User: What surface does this minibinder cover on its target, the outer-membrane lipoprotein LolB from Methylococcales?

Target: MKKILLSCVLFLPACSILPTTPEISYKQTNVQSELYNLQRWGFEGRIAVVGNNDVTHASINWEHSPDGDLIKLYGPLGQGAVTIQLNSTGVTIDRGGGDLKTSINPEEFINQEVGLFVPVKSLRYWVIGVPEKSQDVTLIESGFEQAGWRNQYKTMQTVSNHILPRNMTVTKDSVKLKLFIHQWMLDDIRK

Starting binder: DEEREALKARMKILLEELKKSKSEKARRIYEFYRLFYESVIDDDDADIEDLKASIKIIEKYLNQ

Expert: It lies across a face of LolB's β-strands, using its second and third helices and the loop between them. The target offers Arg46, His57 and Phe180 on those strands, Pro76 and Leu77 on a loop, and positive charges at Lys154, Lys176 and Lys178. None of these binders has been made or assayed; all structures and outcomes are predictions.

User: What does S39G/V40Y/D50M do?

Expert: The binder's Ser39 and Val40, in helix 2, rest on target Phe180, while its Asp50, in helix 3, hydrogen-bonds to target His57 and pairs with Lys178. The variant far outperforms the start in silico and becomes the working design. Tyr40 keeps the Phe180 contact, Gly39's backbone bonds to target Asn167, and Met50 lies against target Ala48, Val50, Lys176 and Lys178. Binder Phe36 also gains contacts. Methionine plausibly suits this patch of small hydrophobic groups and lysine stems, though no mutation is isolated.

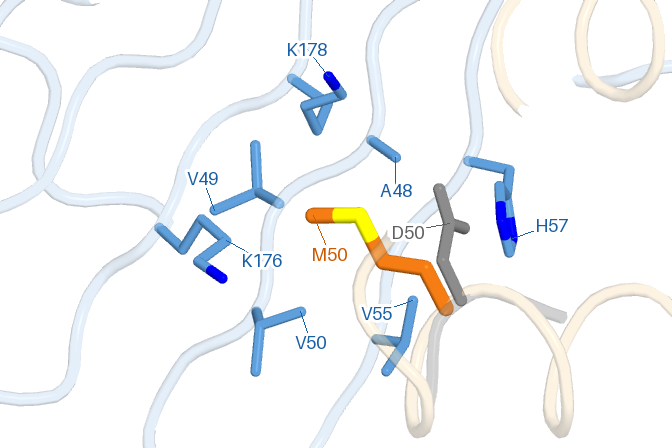
D50M near target Ala48, Val50, Lys176 and Lys178, with the old side chain gray, the new one orange and target residues blue. Here and below, any dashes link polar atoms that lie close in one sampled model; the text follows the consensus of the predictions, so the two can differ.

User: What about K25S/I29H/F36L on top of that?

Expert: Binder Lys25 touches target Leu77, Ile29 touches Pro76 and Leu77, and Phe36 spans LolB's Arg46, Ile47, Ala48, His57 and Phe180. The variant ranks about level, so the working design stays. His29 retains the loop contacts, Ser25 only grazes Leu77, and Leu36 keeps just His57. New contacts elsewhere, including binder Glu38 against target Phe180, may offset the losses.

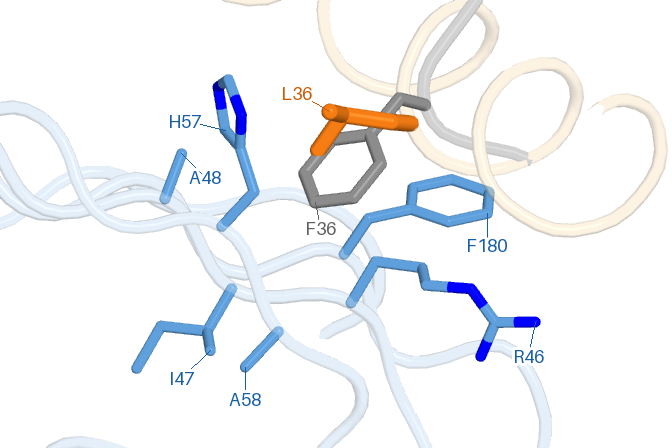
F36L beside target Arg46, His57 and Phe180.

User: And Y33L/G39L?

Expert: Binder Tyr33 leans on target His57, and Gly39 has its backbone bond to Asn167. The ranking is essentially unchanged, and neither mutation is kept. Leu33 has no lasting contact, while Leu39 takes over target Phe180 from binder Phe36 and Tyr40, apparently an even trade.

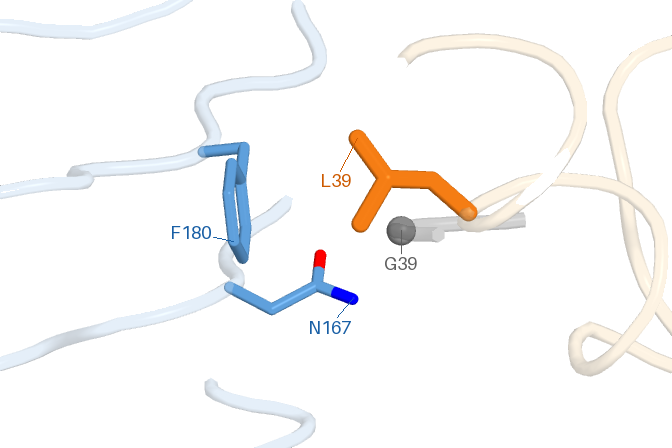
G39L with target Asn167 and Phe180.

User: How does L35G/S54A fare?

Expert: Binder Leu35 sits against target Arg46, and Ser54 hydrogen-bonds to target His57. This variant ranks higher and becomes the working design. Gly35's backbone bonds to target His182, the backbones of binder Glu31 and Phe32 bond to Arg46, and Ala54 hardly reaches His57. Removing the leucine probably lets Arg46 approach the helix backbone, although S54A may contribute.

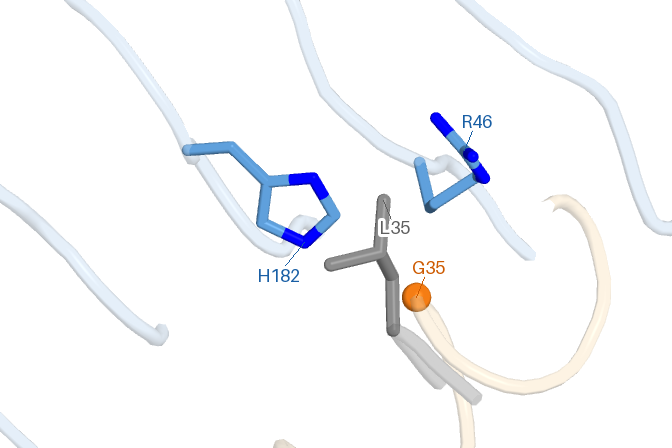
L35G with target Arg46 and His182.

User: What happens with G35D/D47L/M50Q?

Expert: Binder Gly35 bonds to target His182, loop residue Asp47 pairs with target Lys176, and Met50 covers the patch around target Ala48. The variant ranks far lower and is dropped. Asp35 forms a salt bridge with Arg46, but the binder shifts and loses its backbone bonds to that arginine. Leu47 makes no stable contact, and Gln50 covers less of the patch. The new polar contacts seem a poor exchange for the earlier fit.

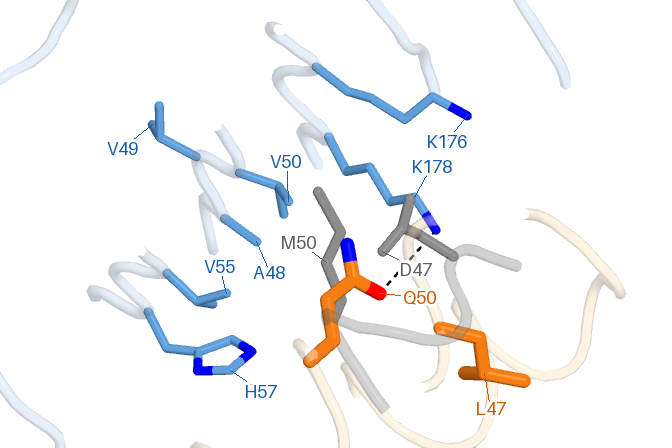
M50Q and D47L near target Ala48, Val50, Lys176 and Lys178.

User: What about R28S/E38S?

Expert: Binder Arg28 lies along target Leu77 and bonds to its backbone; Glu38 has no regular partner. The pair underperforms badly in silico. Ser28 only skims the target loop, and binder Ile29 loses target Pro76, suggesting that serine is too short to hold this edge.

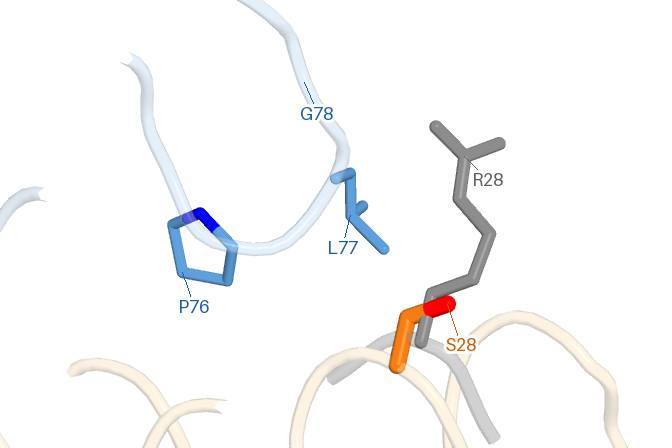
R28S beside target Pro76, Leu77 and Gly78.

User: And G35Y/Y40Q/D47S?

Expert: In the working design, Gly35 bonds to LolB's His182, Tyr40 engages its His57 and Phe180, and Asp47 pairs with its Lys176. The result ranks much lower. Tyr35 touches target Arg46, Phe180 and His182, but the backbone bonds to Arg46 disappear, Gln40 disengages, and Ser47 loses the salt bridge. Bulk at binder position 35 may prop the helix away just as other anchors go.

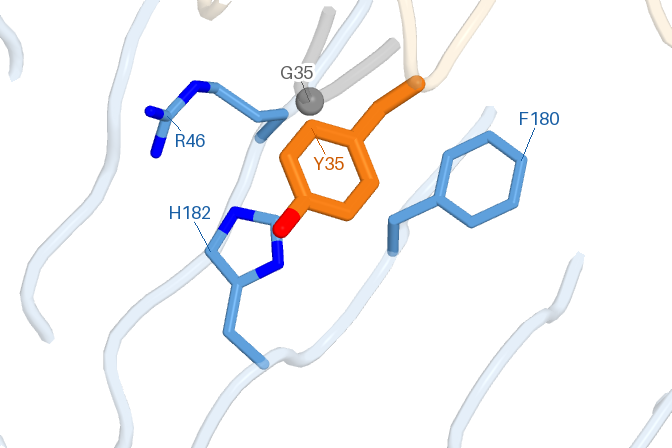
G35Y among target Arg46, Phe180 and His182.

User: What does F36Q/D44N/D47S give?

Expert: Binder Phe36 nestles among target Arg46, Ile47, Ala48, His57, Ala58 and Phe180; Asp44 brushes target Lys154, and Asp47 pairs with Lys176. This variant ranks lower. Gln36 retains only Arg46, adding a hydrogen bond, while Asn44 and Ser47 make little or no contact. Reduced packing and lost negative charge are both plausible causes.

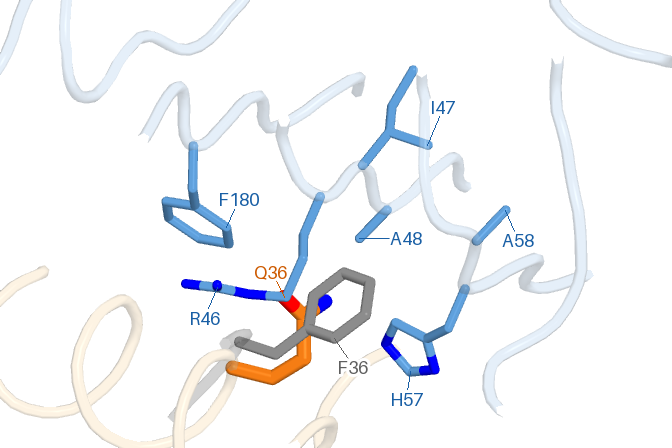
F36Q among target Arg46, Ala48, His57 and Phe180.

User: How about F36Y/D42R?

Expert: Binder Phe36 fills that central site, and Asp42 sits near the similarly charged target Glu23. In silico, the variant underperforms by a wide margin. Arg42 pairs with Glu23 but approaches the positive target Arg166, while Tyr36 loses target Arg46, Ile47 and Ala58. The added hydroxyl may fit poorly, and the charge reversal may simply swap one repulsion for another.

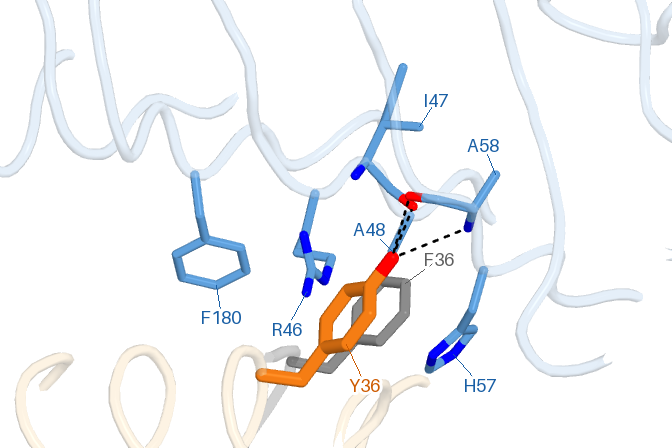
F36Y with target Arg46, Ile47, His57 and Phe180.

User: And R28F/F32L/R34I?

Expert: Binder Arg28 holds target Leu77, Phe32 stretches from LolB's Arg46, His57, Ala58 and Ser59 to its Gly75 and Pro76, and Arg34 has no consistent contact. The variant ranks far lower. Phe28 moves to target Tyr74, Leu32 keeps only His57, Ala58 and Pro76, and binder Ile29 loses Leu77. The link between strands and loop probably suffers, despite new loop contacts from binder Tyr33 and Ile57.

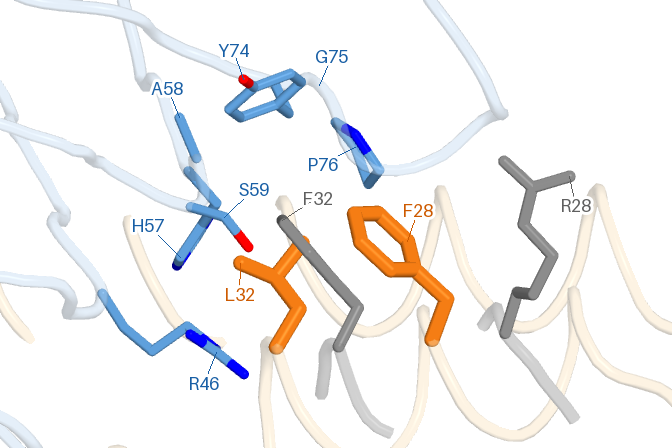
F32L and R28F near target Arg46, His57, Tyr74 and Pro76.

User: What comes of K25L/D43E/E49D?

Expert: Binder Lys25 touches target Leu77, Asp43 bridges target Lys154 and Lys178, and Glu49 grazes target Val55. The variant underperforms in silico. Leu25 still touches Leu77, and Glu43 keeps both bridges while bonding to target Asn167. These contacts don't explain the drop, though binder Glu31 and Tyr40 lose hydrogen bonds elsewhere.

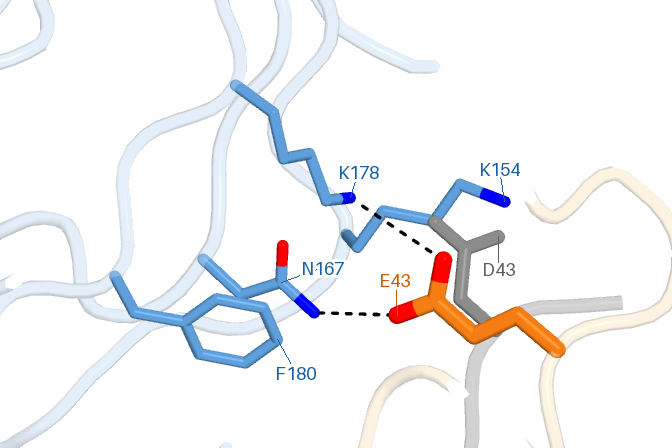
D43E with target Lys154, Asn167 and Lys178.

User: What about D43N/A53L?

Expert: Binder Asp43 pairs with those lysines, and Ala53 rests on target Val55. This ranks far lower, and the binder cannot be placed reliably. Lost charge or crowding at Val55 could be responsible, but both are guesses.

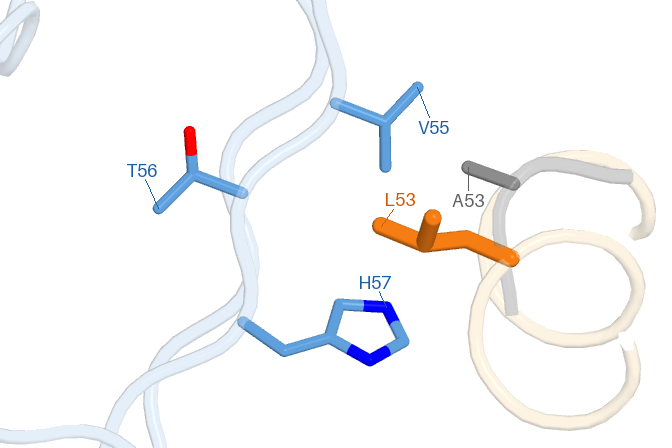
A53L beside target Val55, Thr56 and His57.

User: And Y33W/F36L/D47L?

Expert: Binder Tyr33 meets target His57, Phe36 occupies the central site, and Asp47 pairs with target Lys176. The variant underperforms heavily in silico, with no trustworthy binding arrangement. F36L also appears in an earlier variant that ranks level, so the bulky tryptophan, the lost charge or the combination may be at fault.

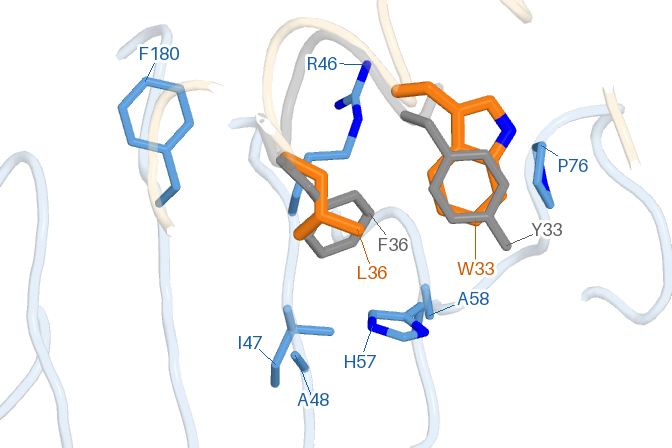
F36L and Y33W near target Arg46, His57, Pro76 and Phe180.

User: How does F36Y/Y40T compare?

Expert: Binder Phe36 and Tyr40 both contact target His57 and Phe180. Replacing them gives a variant that ranks much lower, with a placement too uncertain to read contacts from. Altering both neighboring rings may undo the core of the interface.

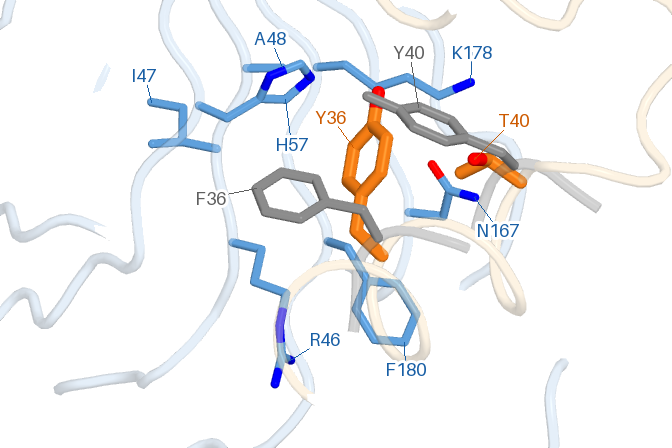
F36Y and Y40T near target Arg46, His57, Lys178 and Phe180.

User: What about G35A/F36I/A53W?

Expert: Binder Gly35 bonds to target His182, Phe36 sits centrally, and Ala53 meets target Val55. The variant ranks far below the working design. Ala35 touches target Arg46, Ile36 keeps part of the central site, and Trp53 stays on Val55, but the backbone bonds to Arg46 vanish. Even a methyl at position 35 may obstruct them, though the other mutations could too.

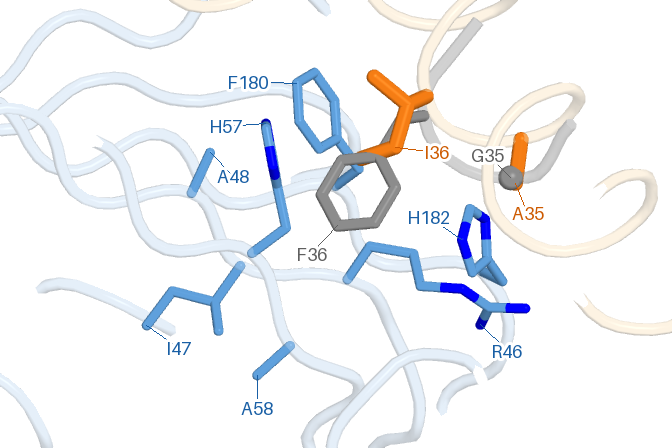
F36I and G35A with target Arg46, His57, Phe180 and His182.

User: And I29A/F36H/D43E?

Expert: Binder Ile29 covers target Pro76 and Leu77, Phe36 the central strands, and Asp43 target Lys154 and Lys178. This variant strongly underperforms in silico. Ala29 lets go of the loop, His36 bonds to the backbone of target Ala58 but loses Ala48 and Phe180, and Glu43 keeps its bridges. Diminished hydrophobic packing is a likely cause, alongside lost backbone bonds to target Arg46.

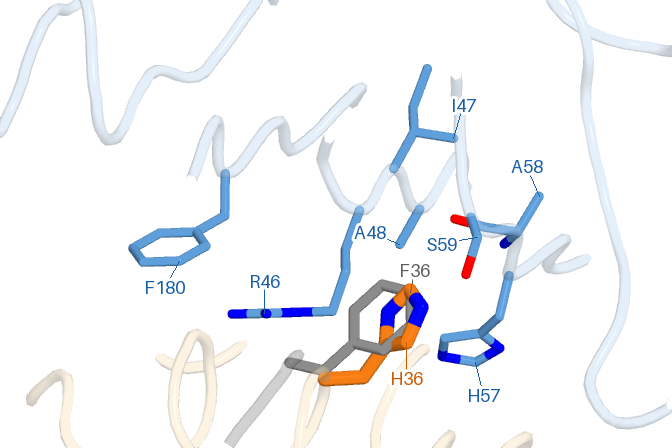
F36H among target Arg46, His57, Ala58 and Phe180.

User: What does R28Q/Y37A/D44P do?

Expert: Binder Arg28 has both packing and a hydrogen bond with target Leu77, Tyr37 lacks a stable partner, and Asp44 brushes target Lys154. The variant ranks higher and becomes the working design. Gln28 keeps the packing without the bond, while Ala37 and Pro44 have no persistent contacts. Binder Glu38 gains a salt bridge to target Arg166 and Tyr40 settles against target His57, though binder Asp43 loses target Lys178. Proline may stiffen the binder's loop, but the contacts offer no clear explanation.

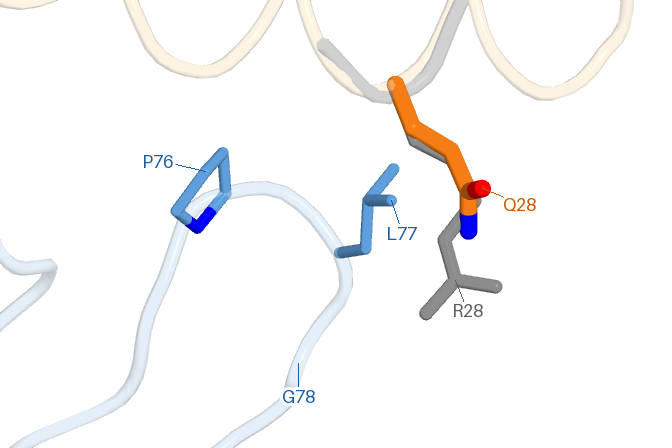
R28Q beside target Pro76, Leu77 and Gly78.

User: How about I29M/A53S/I57E?

Expert: Binder Ile29 now touches only target Leu77, Ala53 meets target Val55, and Ile57 has no lasting contact. The variant outperforms the working design in silico and replaces it. Met29 reaches target Pro76 as well as Leu77, Ser53 stays on Val55, and binder Glu57 hydrogen-bonds to target His57. Fuller loop coverage and the added polar contact may both help.

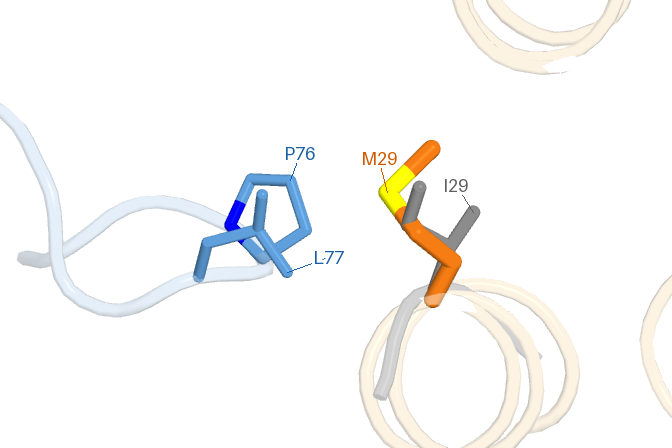
I29M with target Pro76 and Leu77.

User: Which design ranks highest overall?

Expert: That one, which ranks far higher than the start and has a confidently predicted interface. It carries R28Q/I29M/L35G/Y37A/S39G/V40Y/D44P/D50M/A53S/S54A/I57E.

Final binder: DEEREALKARMKILLEELKKSKSEKARQMYEFYRGFAEGYIDDPDADIEMLKSAIKEIEKYLNQ

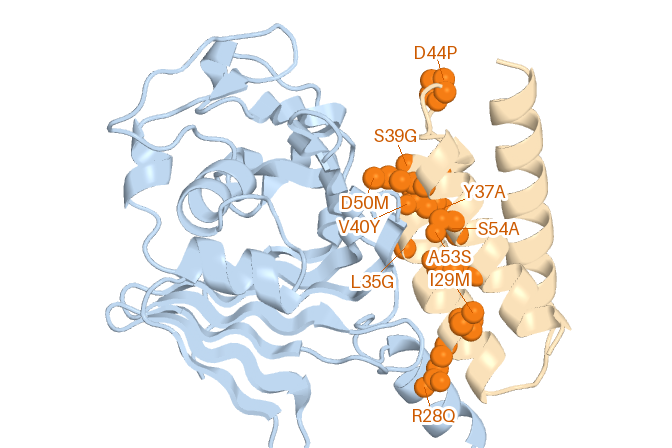
The final complex, with the target pale blue, the binder pale orange and side chains that differ from the start as orange spheres.

User: So what does this target want from a binder?

Expert: The predictions favor an aromatic core of binder Phe32, Phe36 and Tyr40 over LolB's Arg46, His57 and Phe180, with glycine at 35 apparently leaving room for backbone hydrogen bonds. Around that core, they favor methionine at 50 for the patch by target Ala48 and Val50, and long, flexible side chains at 28 and 29 for the target's Pro76 and Leu77 loop. Acidic binder residues at 38, 43 and 47 complement target Arg166, Lys154 and Lys176, a small residue at 53 suits target Val55, and glutamate at 57 can reach target His57.

They disfavor variants that add a side chain at binder position 35, cut 28 or 29 short, enlarge 53, neutralize 43 or 47, or replace the core rings, where leucine at 36 at best breaks even. Every variant combines mutations, so each of these preferences remains an inference.